The binder, an antibody Fv, covers a largely helical surface of an EthD domain-containing protein from the Terrabacteria group, along with a few hydrophobic residues on its strands. Every structure and binding effect described here is computed rather than measured.

Target sequence: MYKLTVLYPVPADPAAFDAHYSSVHVPLVHELPGLLRLEVAHVVATPDGSTPPYHLMAELYFADIESLQASMGGPQGQAAAADMSNFSSGATMLVCAVTP

Starting design: VH: QVQLVQSGAEVKKPGASVKVSCKASGYTSTKNLMHWVRQAPGQGLEWMGRIFLLTGGVKYAPRLQDRVTMTRDTSTSTVYMELSSLRSEDTAVYYCARQDLSDDKGTFYWGQGTTVTVSS VL: DVVMTQSPLSLPVTLGQPASISCKSSQSLLFFLFNYKLNWFQQRPGQSPRRLIYEASKRDSGVPDRFSGSGSGTDFTLKISRVEAEDVGVYYCMQNLEVPDTFGQGTRLEIK

Predicted complex (target, then binder):
């Protein structure tokens, strides 16, 4: 199993980010072929109390690296990527092998 | 059948602005990117930016970002590209190009081009 | 900006013979490990551009199978197995990995 981890930096307007993300972006993500699960988490703190550099984390699960690539590289992945400019200044993306 | 029809040729003086329209017909989906690409006489292609019609989100070429604005009117299936503070170097054919993200290939459709001439 | 360098810039070809156009990028065009954000466009004389190849090697709809794309990393090639008269025009590679999207200088294909 593989996942795409997406870390969004703190936006200028967190309420606007959240409204757009949930109403527009999440539906686009659910159109991704081969997506097994989407987990969305708001960052609330760091262990040392410092200001978190991220607002929201998304984790997109796929059966294997090939299905992740085909999905993200295809038109649905392009639509999700195009929408990111509407609510975020950018994102850090990590492709991870999931170990049980 | 998708067709993209652009507004007609324009002649402008340096310092003016131009606004080129691109109207799609025979298509109702908003899951597409509308790119603007220009071509100076005898030169290659230069990407100017794009707008995502579903959301209105834009990305501009950094070299043009302080002079270019792209907008949409979803009720008329029309996108606009406005370029301000025109210079002679902006003389070009301006193309709109629609990339359909609702199909599996992201198929491209091109407008006929709009000639913009900037002369003193 | 990612610089796209094409060669040759002028390509005279005998009708029915193969043609090959090289495109090099100033950085890797790899997206998600195996996807390359490299496209090939054709512009016939007096016409708007037309996409031929996307993701380095995939033919667009309606593109004849005599056109093929290959390559990886920073080095890409467009091949025409048998040049036809309708293939006259200028060919551009284009990357869409990083904003701004950038084109190569173009390769003018002519029948000699």
């Amino acid at each position: 199993m593989y996942k795409l981890t997406v870390l969004y930096p703190v936006p200028a307007d967190p309420a606007a980010f959240d409204a757009h993300y949930s109403s527009v972006h999440v539906p686009l993500v659910h159109e991704l072929p081969g997506l097994l699960r989407l987990e969305v988490a708001h960052v609330v703190a760091t262990p040392d109390g410092s200001t978190p550099p991220y607002h929201l984390m998304a984790e997109l699960y796929f059966a294997d690296i090939e299905s992740l690539q085909a999905s993200m590289g295809g038109p649905q992945g392009q639509a999700a990527a195009a929408d990111m400019s509407n609510f975020s200044s950018g994102a850090t993306m990590l492709v991870c092998a999931v170990t049980p | 059948q998708v067709q993209l029809v652009q507004s007609g040729a324009e002649v402008k003086k340096p310092g003016a602005s131009v606004k080129v329209s691109c109207k799609a017909s025979g298509y109702t989906s908003t899951k597409n990117l509308m790119h603007w690409v220009r071509q100076a006489p005898g030169q290659g292609l230069e990407w100017m930016g794009r707008i995502f019609l579903l959301t209105g989100g834009v990305k501009y070429a950094p070299r043009l970002q302080d002079r270019v604005t792209m907008t949409r009117d979803t009720s008329t299936s029309t996108v606009y590209m406005e370029l301000s503070s025109l210079r002679s170097e902006d003389t070009a054919v301006y193309y709109c190009a629609r990339q359909d993200l609702s199909d599996d290939k992201g198929t491209f459709y091109w407008g006929q081009g709009t000639t913009v001439t900037v002369s003193s | 900006d990612v610089v796209m360098t094409q060669s040759p810039l002028s390509l005279p070809v005998t009708l029915g013979q193969p043609a090959s156009i090289s495109c090099k990028s100033s950085q890797s065009l790899l997206f998600f490990l195996f996807n390359y954000k490299l496209n090939w466009f054709q512009q016939r004389p007096g016409q708007s551009p037309r996409r031929l190849i996307y993701e380095a090697s995939k033919r667009d709809s309606g593109v004849p199978d005599r056109f093929s794309g290959s390559g990886s990393g920073t080095d890409f090639t467009l091949k025409i197995s048998r040049v036809e008269a309708e293939d006259v025009g200028v060919y551009y590679c284009m990357q869409n990995l990083e904003v701004p999207d950038t084109f190569g200088q173009g390769t003018r294909l002519e029948i000699k």

Numbering runs sequentially along each chain, without an antibody numbering scheme, and binder residues are marked heavy or light. At the start, light F32 rests on a hydrophobic patch formed by target L4, L68, M72 and V95, while heavy F52 lies against target A79, A82 and D83. Each round alters the incumbent, the best design so far.

## Round 1

Will the target be bound less tightly after heavy K31N and light F32L? Yes, far less tightly, the prediction says.

Heavy K31 forms a salt bridge with target E31, which neutral asparagine cannot do, and leucine offers the hydrophobic patch less surface than light F32. Either change could matter, but the variant cannot be placed reliably on the target, so its contacts are unknown. The starting design stays.

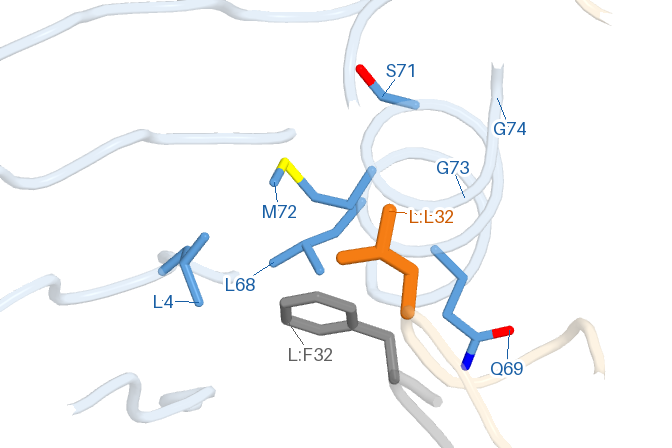
Light F32L, overlaid on the earlier design's pose, is shown with target L4, L68, Q69 and M72 (old side chain gray, new orange, target blue). In every panel, a dashed line is a polar contact in that particular model; the text goes by what most predictions agree on, which may be fewer bonds.

## Round 2

Do heavy L101Y, light F34T and light K37S do anything to binding at all? Not really; the predicted effect is about neutral.

Heavy Y101 keeps leucine's contact with target A79 and trades Q78 for P75. The smaller light T34 only grazes target Q69, where phenylalanine packs, and light S37 gives up marginal contacts. Elsewhere, hydrogen bonds to target N86 and Q78 disappear as new packing forms, so gains and losses may cancel. The changes are not kept.

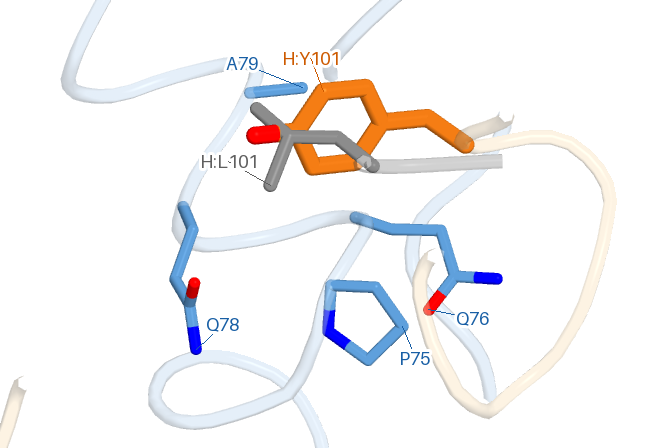
Heavy L101Y is shown with target P75, Q76, Q78 and A79.

## Round 3

Do heavy L101W and heavy D104R compromise binding relative to the incumbent? Yes, they are predicted to compromise it severely.

Heavy L101 fits against target Q78 and A79, and heavy D104 brushes target P75. Tryptophan adds bulk and arginine reverses a charge, either of which might unsettle the loop, but no dependable model of the complex shows what happens. Both are discarded.

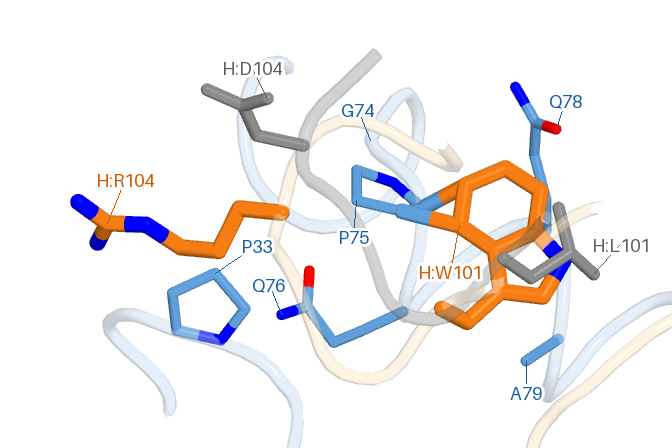
Heavy L101W and D104R are shown with target P33, P75, Q78 and A79.

## Round 4

Are light F34V and light N35F worth making? Probably, yes. A large gain in binding is predicted.

Light V34 still packs against target Q69. Where light N35 only skims target G73, F35 lies against both Q69 and G73. Glycine leaves a helix's backbone exposed, which plausibly suits a flat ring. Heavy T55 also gains packing with target V24 and D83 and a hydrogen bond to D83, while light F31 and L33 lose their packing. Both changes enter the new incumbent and share the credit.

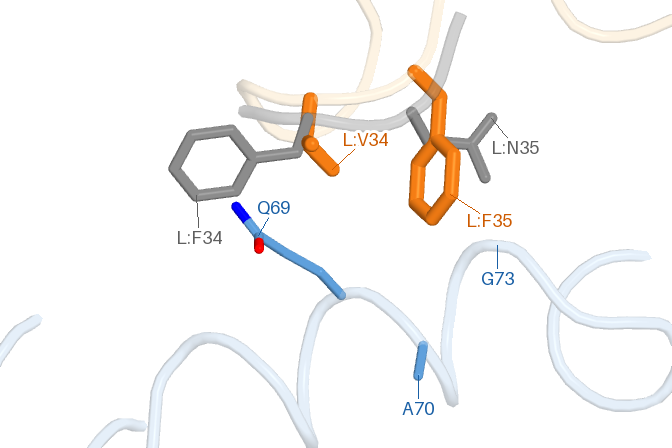
Light F34V and N35F are shown with target Q69, A70 and G73.

## Round 5

Do heavy V58A and heavy L101M improve recognition of the target? No, predicted recognition worsens sharply.

The backbone hydrogen bond from heavy V58 to target S85 is absent with alanine, and nearby heavy T55 loses its hydrogen bond to target D83. Heavy M101 keeps leucine's contacts and adds target P75. This suggests trouble in the loop around heavy 58, although methionine cannot be cleared. The incumbent stands.

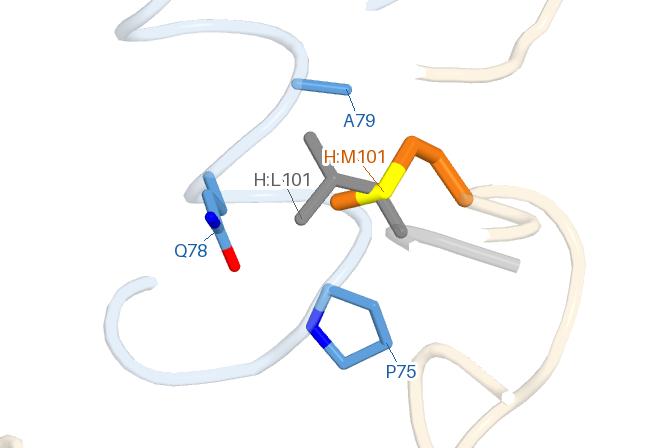
Heavy L101M is shown with target P75, Q78 and A79.

## Round 6

Could you say whether heavy K31L and light F32L are favourable for binding? They are predicted to be strongly unfavourable.

As in round 1, the charge that pairs with target E31 goes together with the ring on the hydrophobic patch, and no trustworthy pose emerges. Neither a polar nor a hydrophobic replacement for heavy K31 works alongside light F32L, but the lysine's own worth remains unresolved. Neither change is kept.

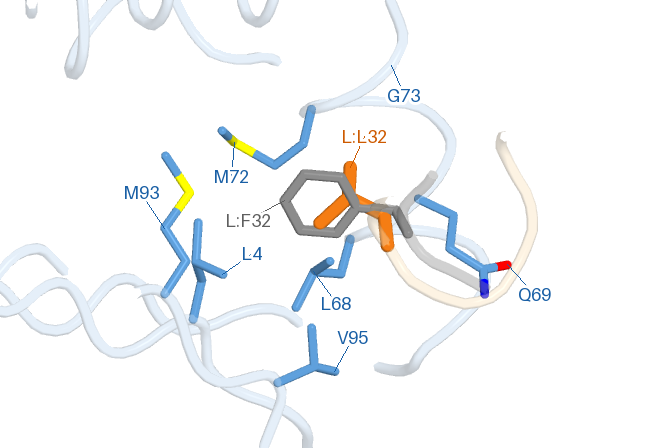
Light F32L is shown with target L4, L68, M72, M93 and V95.

## Round 7

Will the target be held less tightly after heavy G57E and light F35Q? Yes, much weaker binding is expected.

In the incumbent, the backbone of heavy G57 hydrogen-bonds to target N86, and light F35 covers target Q69 and G73. Glutamate may crowd that close backbone approach, while glutamine lacks the ring's flat face. The variant's placement is too uncertain to confirm either idea, and it is dropped.

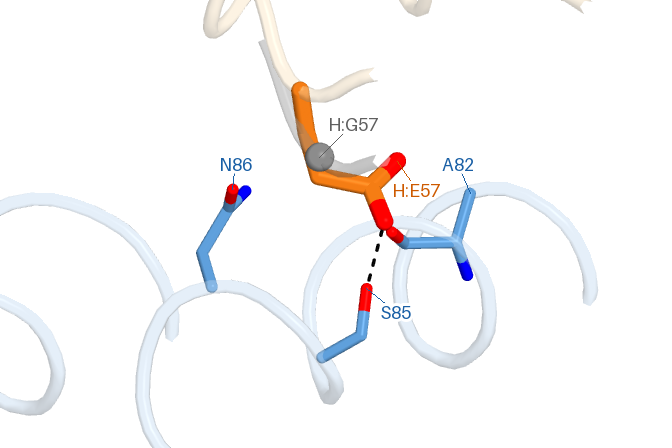
Heavy G57E is shown with target A82, S85 and N86.

## Round 8

Do heavy K31N, heavy G57Q and light L33S affect binding at all? Yes, they greatly weaken it in the prediction.

Light L33 has only glancing contact with target I65 and Q69. Losing the salt bridge to target E31 and replacing the glycine beside target N86 therefore seem likelier causes, though there is no reliable pose to check. The incumbent remains.

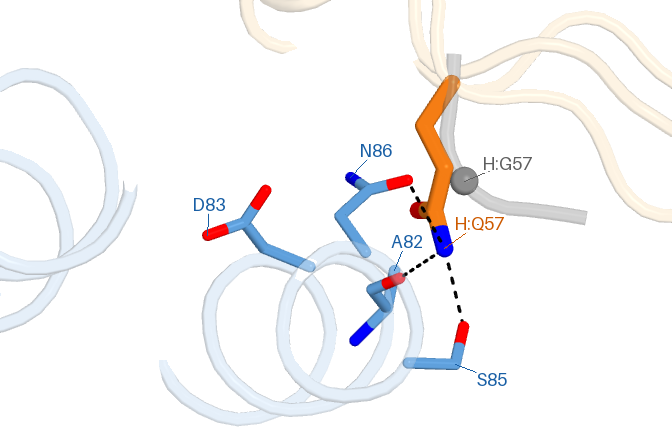
Heavy G57Q is shown with target A82, D83, S85 and N86.

## Round 9

Do heavy T55S, heavy G56Y and light F32P compromise binding? Yes, modelled binding falls far below the incumbent's.

Heavy S55 retains a hydroxyl and hydrogen bonds to target D83 and N86, but lacks threonine's methyl group and its packing on target V24 and D83. Heavy Y56 finds no lasting contact, where glycine brushes target N86. Light P32 loses both the hydrophobic patch and the backbone hydrogen bond to target Q69, plausibly a major cost. All three are set aside.

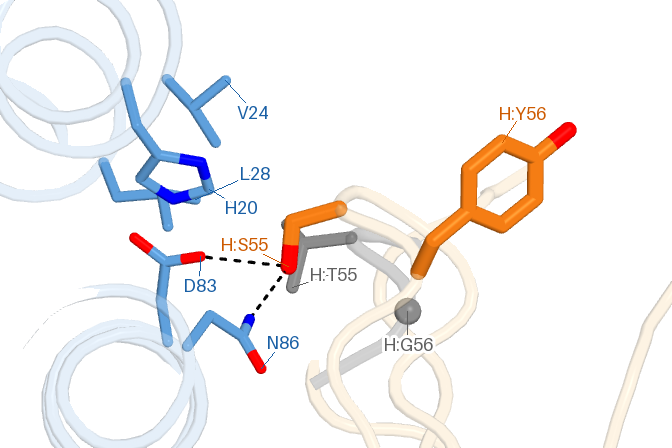
Heavy T55S and G56Y are shown with target H20, V24, L28, D83 and N86.

## Round 10

Would heavy G57D, heavy V58P and heavy Q99S be worth it? Probably not; binding is predicted to fall.

Heavy D57 packs against target N86 in place of glycine's backbone hydrogen bond. Heavy P58, which has no backbone NH, loses the bond to target S85, and heavy S99 appears too short to keep glutamine's bond to target Q78. The new packing apparently cannot repay these polar losses, so the incumbent holds.

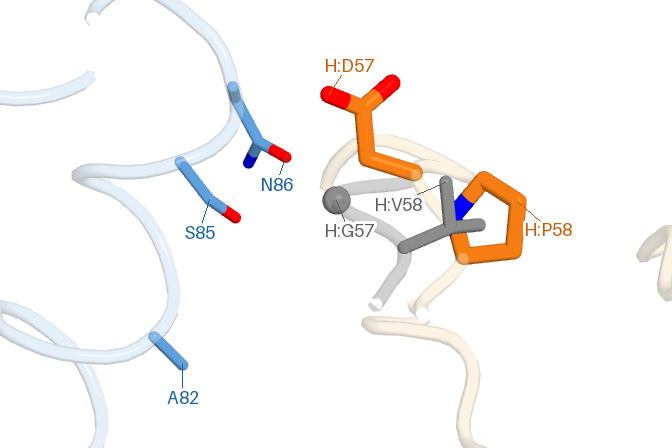
Heavy G57D and V58P are shown with target A82, S85 and N86.

## Round 11

Do heavy R50M, heavy T55R and heavy Q99T confer improved recognition? No, computed recognition is far worse.

Heavy R55 reaches target H20 and N86 but gives up threonine's hydrogen bonds to target D83 and N86, suggesting that a short hydroxyl-bearing side chain fits better. Heavy T99 loses the bond to target Q78, and heavy M50 loses faint contacts with target A82 and S85. Nothing carries forward.

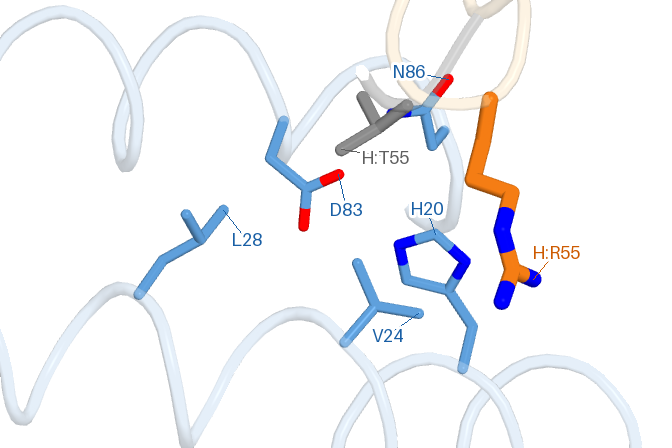
Heavy T55R is shown with target H20, V24, L28, D83 and N86.

## Round 12

Would you call light V34F and light F35L favourable changes? No, they are predicted to be unfavourable.

Light F34 extends beyond valine's contact with target Q69 to I65 and E66, and adds a backbone hydrogen bond to Q69. Light L35, however, keeps target Q69 while losing G73, and heavy T55 loses the contacts gained in round 4. A ring seems more useful at light 35 than at light 34. The incumbent is retained.

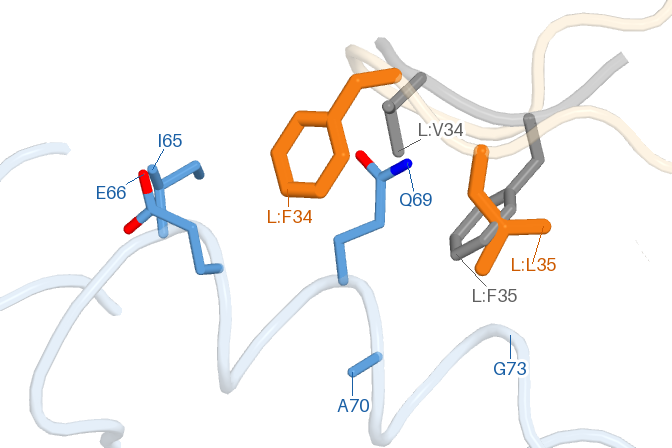
Light V34F and F35L are shown with target I65, E66, Q69, A70 and G73.

## Round 13

Will the target be bound less tightly after heavy L33Y, heavy R50Y and heavy G57L? Yes, a steep loss is predicted.

Heavy L33 and R50 lie at the edge of contact with target A82, and heavy G57 bonds to target N86. Two rings and a leucine could overcrowd this area, but the variant has no credible pose to test that against. It is rejected.

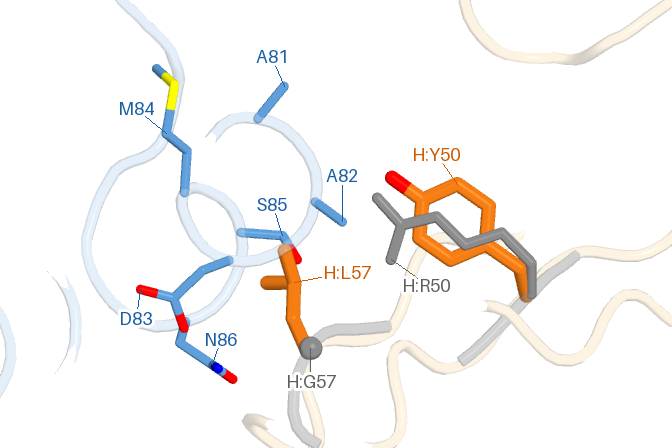
Heavy G57L and R50Y, overlaid on the earlier design's pose, are shown with target A81 through N86.

## Round 14

Do heavy N32Y, heavy S102T and light F31Y do anything to binding? Yes, they are predicted to strengthen it.

Heavy 32 makes no stable target contact before or after, heavy T102 gains a faint touch on target P75, and light Y31 loses one on target M72. These contacts do not explain the gain; an effect on loop shape is possible. All three changes pass into the new incumbent.

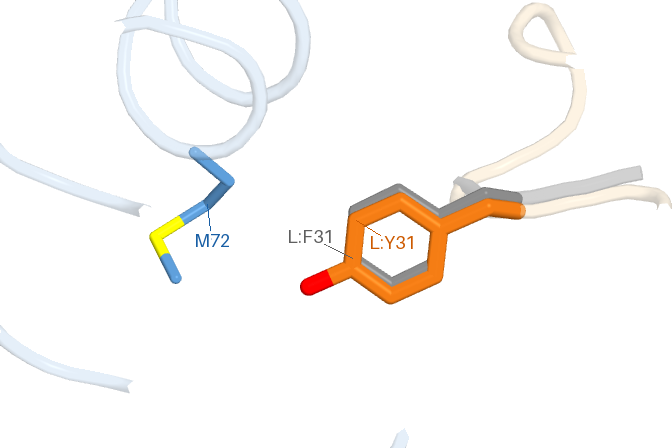
Light F31Y is shown with target M72.

## Round 15

Do heavy T102S, light F32L and light F35N compromise binding relative to the incumbent? Yes, the predicted loss is large.

Light L32 still meets target M72 and V95 but loses L4, L68 and the backbone hydrogen bond to Q69. Light N35 merely skims target G73, where the ring covers Q69 and G73. Heavy 102 grazes target P75 either way, so the missing rings are the likelier cause. The incumbent stays.

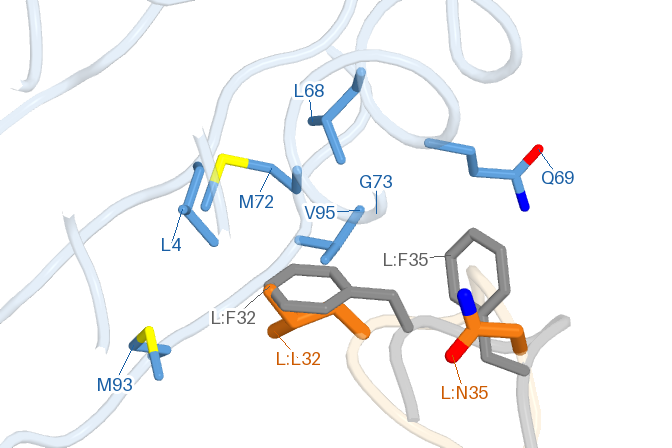
Light F32L and F35N are shown with target L4, L68, Q69, M72, G73 and V95.

## The final design

The best design comes from round 14 and carries heavy N32Y and S102T with light F31Y, F34V and N35F. It is predicted to bind far better than the start, with moderate confidence in the modelled interface.

Final sequence: VH: QVQLVQSGAEVKKPGASVKVSCKASGYTSTKYLMHWVRQAPGQGLEWMGRIFLLTGGVKYAPRLQDRVTMTRDTSTSTVYMELSSLRSEDTAVYYCARQDLTDDKGTFYWGQGTTVTVSS VL: DVVMTQSPLSLPVTLGQPASISCKSSQSLLYFLVFYKLNWFQQRPGQSPRRLIYEASKRDSGVPDRFSGSGSGTDFTLKISRVEAEDVGVYYCMQNLEVPDTFGQGTRLEIK

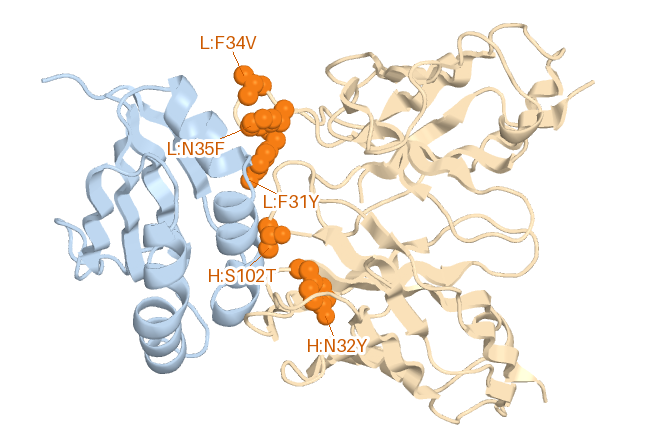
The whole final complex shows the target in pale blue and the binder in pale orange, with side chains that differ from the start as orange spheres.

## What this target wants

On the light chain, the predictions favour phenylalanine at 32, spanning target L4, L68, M72 and V95, and at 35, lying over target Q69 and G73. Valine suffices at light 34.

On the heavy chain, they favour threonine at 55 for packing and hydrogen bonds around target V24, D83 and N86, with heavy G57 and V58 offering backbone bonds to target N86 and S85. The preferred design also keeps a positive charge at heavy 31 for target E31, glutamine at heavy 99 for target Q78, and hydrophobic heavy F52 and L101 around target A79.

The predictions discourage replacing either light-chain ring, altering heavy 55 to 58, or trading hydrogen bonds for extra packing. Because every round combines changes, these preferences for single positions remain inferences.